Student: The target is a sunflower (Helianthus annuus) protein annotated as a polygalacturonase, possibly just one domain of it: MAVLATLNLHGNRISGKLPATLMNSSISILNLSRNAIEGNIPDVFGPRSYFMMMDLSHNNLKGPIPKTITSATYIGHLDLSYNHLCGAIPAVSWFEHLEASSFVNNDCLCGKPLKSC

The starting design is an 82-residue minibinder: SIADESAEIVRQFIEEKGFGARRLYYLIAGFVRRMVKFGISREEIEEFAEKALAAARELGGSKEEIEKLREKIRELIEELMQ

Here is the predicted structure of the unmutated complex.
Amino acid sequence: MAVLATLNLHGNRISGKLPATLMNSSISILNLSRNAIEGNIPDVFGPRSYFMMMDLSHNNLKGPIPKTITSATYIGHLDLSYNHLCGAIPAVSWFEHLEASSFVNNDCLCGKPLKSC
Amino acid sequence: SIADESAEIVRQFIEEKGFGARRLYYLIAGFVRRMVKFGISREEIEEFAEKALAAARELGGSKEEIEKLREKIRELIEELMQ
């Protein structure tokens, strides 16, 4: 398993849904921002999720932020802004270092670093 | 090398998102934790950190901000590799 595995498809016309196999992969740097990706973020994260950077901003993602994402403890940067996500932002200490800018411009996200649910 | 590749990713992040000391600390910390988990040497981890900080200095971090970051990162490496 490589320490770095990068997938950068930023700024394309990619549509369809995020495959669970992508989100449950060994990728460490994922940038799919500014596409037309839709559907839910698959709830398939775990302690062996090696994402360090994940930018899914500016897509058409919907539904909740999956609670399993909190198990991906290597994440240092996450950007889910400018989507159609809704629900509570997971409340764990390492996740709370993320800035409000990572979550803005969604349908109804709440909880730190945004306003309370 | 892992240090060079990782530092280039940090540089690109700063070019794209701009300099922010808190944001950068957590990104670098994620790399450090993963490198420790995967058995990367302290020497190479420290090389990564210095290269990432150099990029941050070039791309908008003040001398004072970079020195605070360096100390926080050094503390993290000591904590993880003790």

Where does it sit?

Tutor: Its first two helices lie across the target's strands and loops, from M1 to L4 at one end, over M52, M53 and Y74, to H97 and E99. The structures here are predicted, and every verdict on binding is computed from them rather than measured. Each mutant is compared with the reference, the best design so far.

Student: Binder F38, in helix 2, rests against target M1, V3 and Y50. What does F38M do?

Tutor: It is predicted to be beneficial, and becomes the reference. M38 only grazes target A2, V3 and L4, while neighbouring contacts shift: binder F31 gains target M53, and binder R34 loses a hydrogen bond to the target's A2 backbone. Perhaps flexible methionine accommodates this end of the target better than a rigid ring.

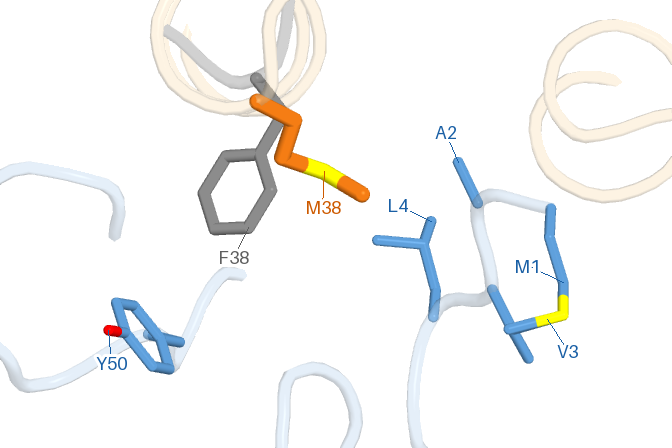
F38M beside target M1 to L4 and Y50, with the old side chain gray, the new one orange and target residues blue. These views use one predicted model apiece and draw its polar contacts as dashes; the discussion ignores those that don't recur across predictions.

Student: In helix 1, binder F13 packs against target M53 and H77. How does F13Q fare?

Tutor: The modelled interface deteriorates. Q13 keeps target M53 but loses H77, and binder F31 also slips off M53. A polar amide probably covers this patch less well than a broad aromatic ring.

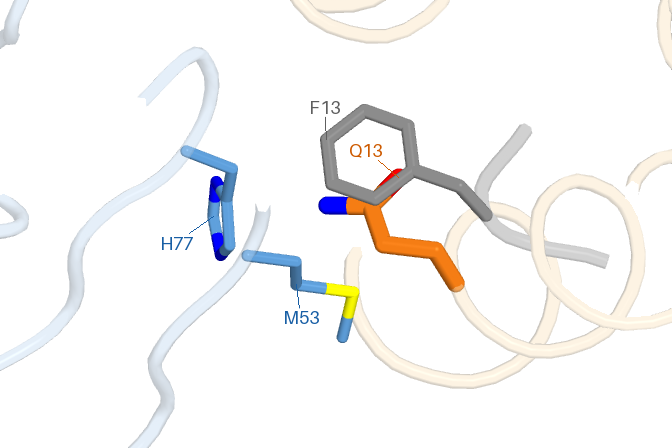
F13Q with target M53 and H77.

Student: Binder R34, in helix 2, lies against target Y50, M52 and Y74. What about R34F?

Tutor: That ranks worse. F34 touches target L4, Y50 and M52 but gives up Y74, and new hydrogen bonds from binder R22 and Y26 to target H97 do not compensate. Arginine's long, charge-tipped chain may suit the two tyrosines better.

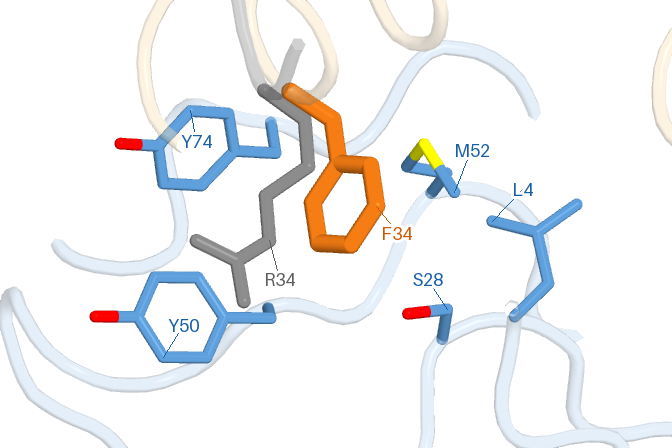
R34F with target L4, Y50, M52 and Y74.

Student: And R34A, trimming that same arginine to a methyl group?

Tutor: It is predicted to diminish binding. A34 still meets target M52 and Y74 but loses Y50, presumably for lack of reach.

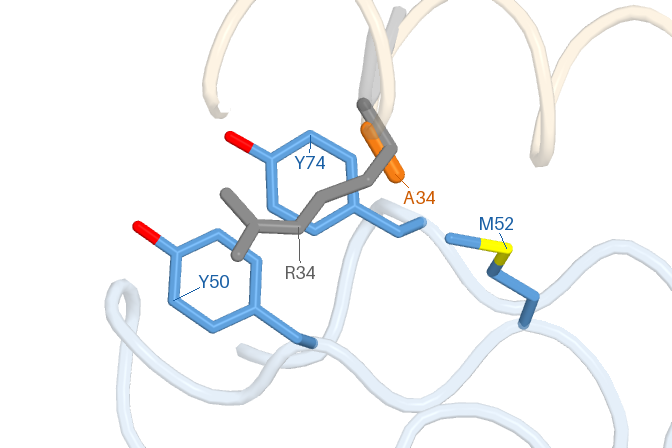
R34A with target Y50, M52 and Y74.

Student: Binder R23, early in helix 2, forms a salt bridge with target E99. What happens with R23Y?

Tutor: The mutation is predicted to be neutral, so the reference stays. Y23 has no lasting target contact, but binder K17 switches its salt bridge from target D79 to E99, which may soften the loss.

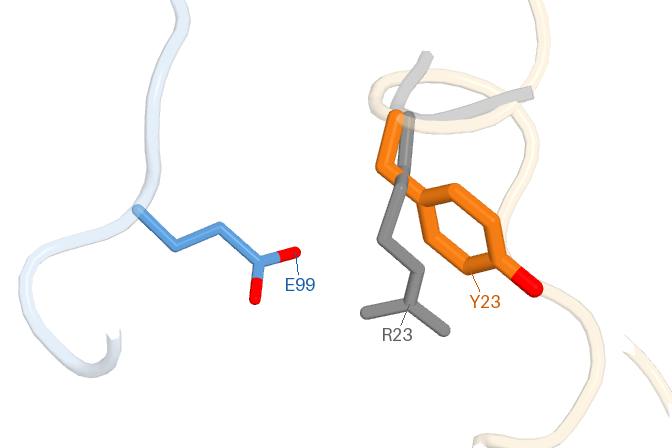
R23Y with target E99.

Student: F13S/R33S changes two binder residues: F13, on target M53 and H77, and helix 2's R33, which leans on target Y74 and hydrogen-bonds to the T73 backbone. The result?

Tutor: The modelled interface deteriorates sharply. Neither serine holds on to the target, and binder R23 loses its salt bridge with target E99. Both seem too short to replace what was there, though their shares of the damage cannot be separated.

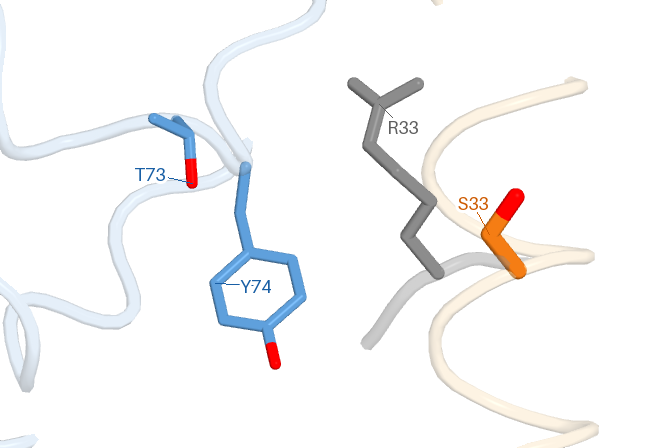
The R33S mutation with target T73 and Y74.

Student: What about F13Y/F31H? Binder F13 again starts on target M53 and H77, and F31, in helix 2, on target L4, M52 and M53.

Tutor: It ranks far worse. Y13 keeps both partners, while H31 keeps the methionines and loses target L4. A smaller, polar ring may suit that greasy patch poorly, but the tyrosine's added hydroxyl could also be costly.

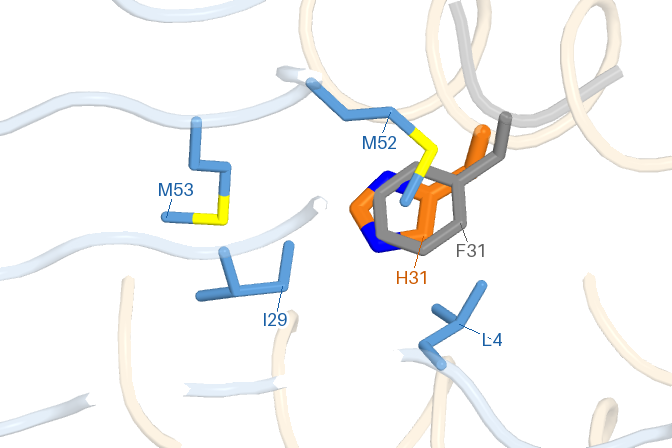
The F31H mutation with target L4, I29, M52 and M53.

Student: Binder L27, in helix 2, sits on target M53. How does L27Q compare?

Tutor: It is predicted to be deleterious. Q27 still touches target M53, so the contacts alone do not explain it. Plausibly, an amide pressed against methionine gives up water without finding good hydrogen-bond partners.

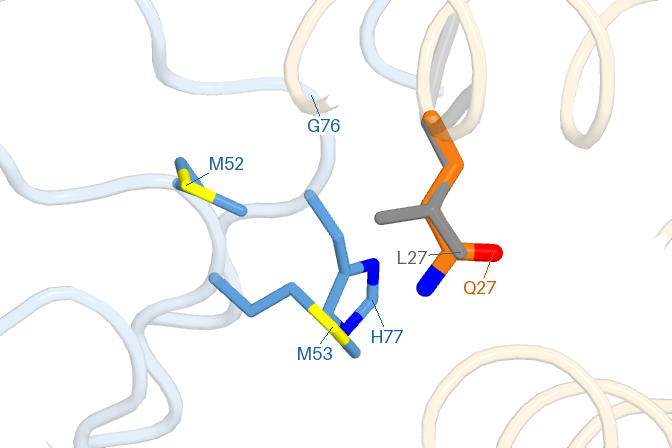
L27Q with target M52, M53, G76 and H77.

Student: Back to binder R33, with its target Y74 contact and its hydrogen bond to the T73 backbone. What does R33W give?

Tutor: Predicted binding is greatly diminished. W33 packs against target T73 and Y74, but the hydrogen bond is gone, as it was with serine. This spot appears to prefer a long, flexible, charged donor to mere bulk.

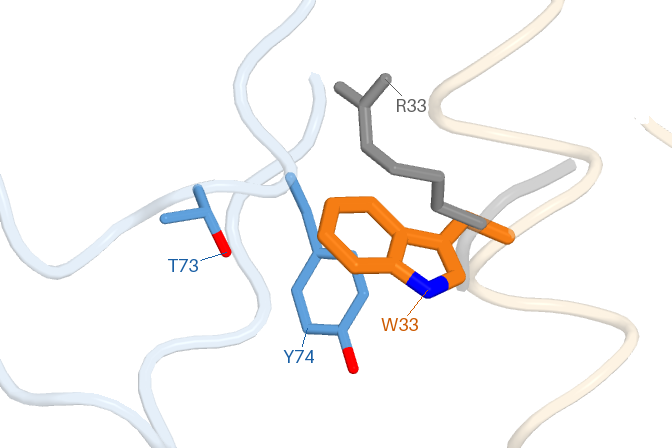
R33W with target T73 and Y74.

Student: And R34I, replacing the binder arginine that spans target Y50, M52 and Y74?

Tutor: This mutant ranks much worse. I34 touches all three, yet binder L27 and F31 both lose target M53, and binder I2 loses target L4. The branched side chain may disturb how the helix sits. Since phenylalanine and alanine also fall short, arginine's combination of length, flexibility and charge probably matters.

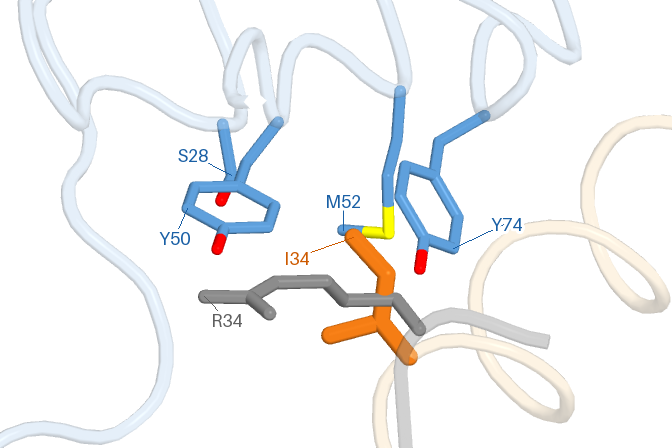
R34I with target S28, Y50, M52 and Y74.

Student: I2E/V10I alters helix 1, where binder I2 touches target A2 and L4, and binder V10 has no regular target contact. How does it do?

Tutor: The modelled interface improves, and both mutations enter the reference. E2 now lies against target V3, as does binder M38, while I10 stays out of contact. Glutamate near a helix's start can stabilize it, and isoleucine might improve the binder's own packing, but neither can be credited alone.

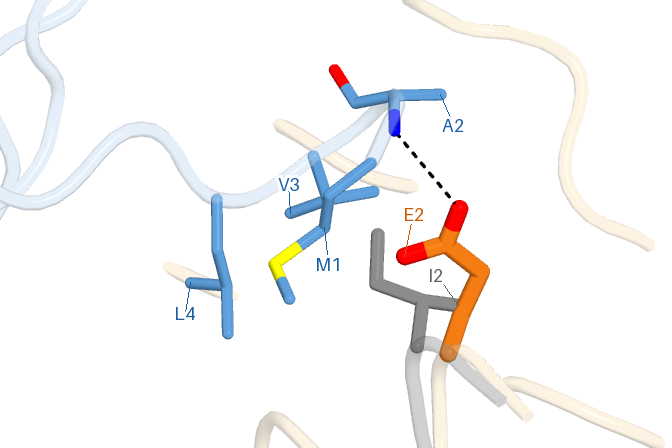
The I2E mutation with target M1, A2, V3 and L4.

Student: In that helix, binder E2 now contacts target V3, and binder E5 just brushes target L4. What about E2Q/E5F?

Tutor: The pair is predicted to be strongly deleterious. Q2 hydrogen-bonds to the target's A2 backbone and packs on L4, while F5 only skims target L4 and T6. Those contacts do not account for the drop. Removing two negative charges from the helix's start, or leaving a phenylalanine largely exposed, might.

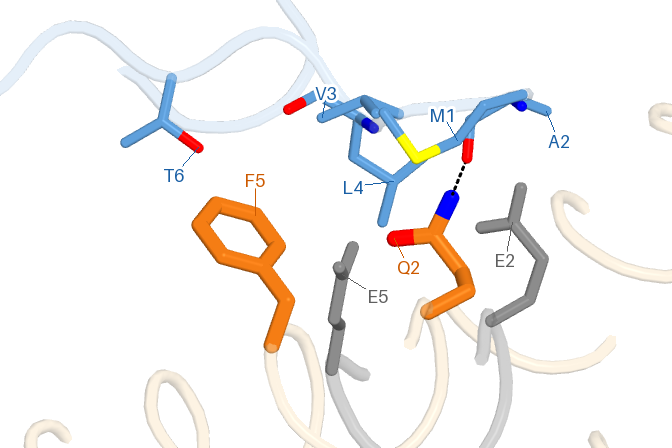
E2Q/E5F with target M1 to L4 and T6.

Student: Binder R22, at the start of helix 2, packs against target H97. What does R22T change?

Tutor: The ranking holds about level, and the reference is kept. T22 hardly reaches target H97, which suggests this peripheral contact contributes little.

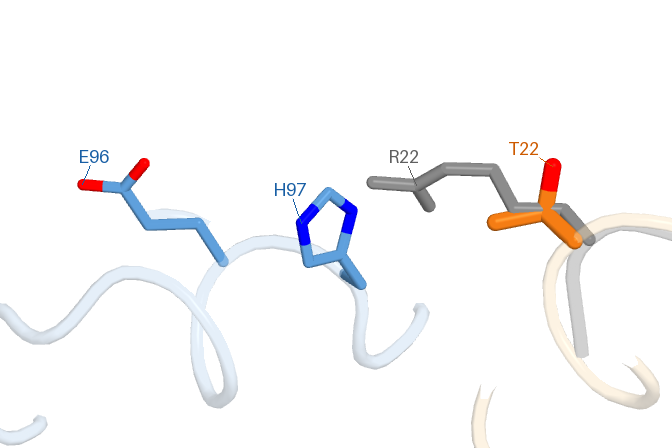
R22T with target E96 and H97.

Student: Binder G30, midway along helix 2, makes only glancing contact with target M52 and Y74. And G30A?

Tutor: It is predicted to boost binding, and is carried forward. The new methyl packs against target M52, and binder I9 and F31 gain target I29, although F31 leaves M53. Alanine likely fills a small gap, and it also favors a helix more than glycine does.

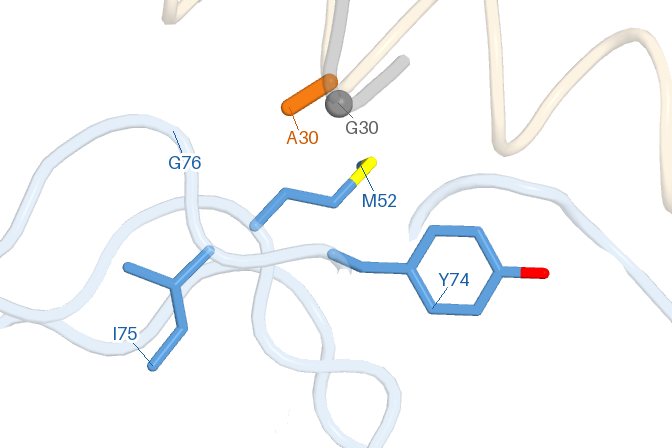
G30A with target M52, Y74, I75 and G76.

Student: Binder E2 and helix 2's M35 both touch target V3. How does E2M/M35Q turn out?

Tutor: It is predicted to be neutral, and is not adopted. M2 spreads over target A2, V3 and L4, whereas Q35 loses contact and binder I40 leaves target V3. A gain may offset a loss, or neither position may matter much. Either way, a good prediction does not strictly require glutamate at binder position 2.

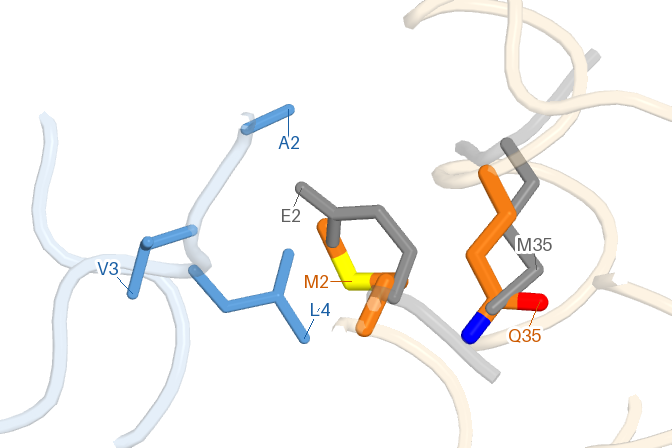
E2M/M35Q with target A2, V3 and L4.

Student: Binder A30 rests on target M52. What happens with A30I?

Tutor: The modelled interface deteriorates greatly. I30 reaches target M52, Y74 and G76, but binder R33 loses target Y74 and binder R22 loses target H97. The space seems large enough for a methyl, whereas isoleucine probably pushes the helix out of place.

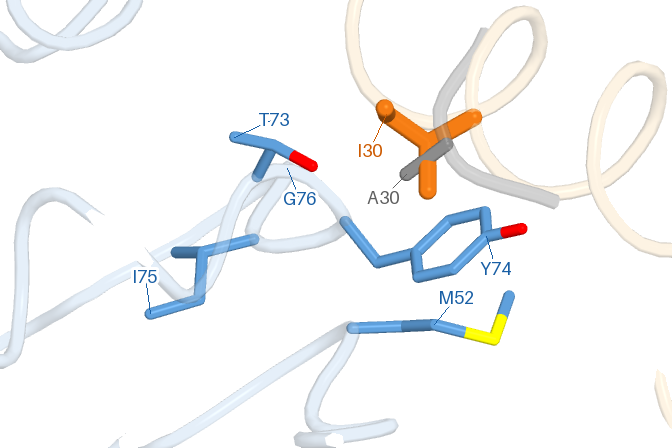
A30I with target M52 and T73 to G76.

Student: Which design is best overall?

Tutor: The one carrying I2E/V10I/G30A/F38M. It ranks far better than the start, and its interface is predicted with confidence: SEADESAEIIRQFIEEKGFGARRLYYLIAAFVRRMVKMGISREEIEEFAEKALAAARELGGSKEEIEKLREKIRELIEELMQ

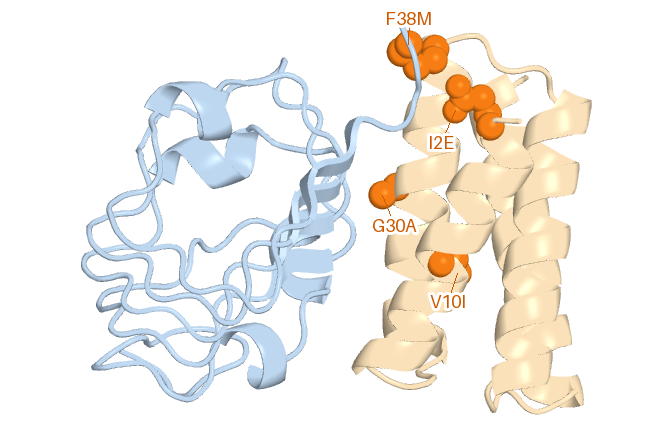
The final complex, with the target pale blue, the binder pale orange and side chains that differ from the start as orange spheres.

Student: So what does this target want from a binder?

Tutor: The predictions favor a snug hydrophobic centre. That means binder F13 against target H77, L27 against target M53, alanine at binder position 30 against target M52, and F31 over target L4, I29 and M52, although F31 is only ever changed alongside F13. Beside this centre they favor two binder arginines, R33 on target Y74 and R34 across target Y50, M52 and Y74.

Near the target's first residues, methionine is preferred to phenylalanine at binder position 38, and binder E2 and I10 are favored as a pair. Binder positions 22 and 23 look more forgiving, each tolerating one substitution. Binder K17 forms salt bridges with target D55 and D79, but its importance is untested.

The predictions argue against polar replacements in the centre, a large branched residue at binder position 30, and trading R33 or R34 for hydrophobic side chains. Extra contacts do not ensure a better ranking, since the side chain must also fit the space and its chemistry.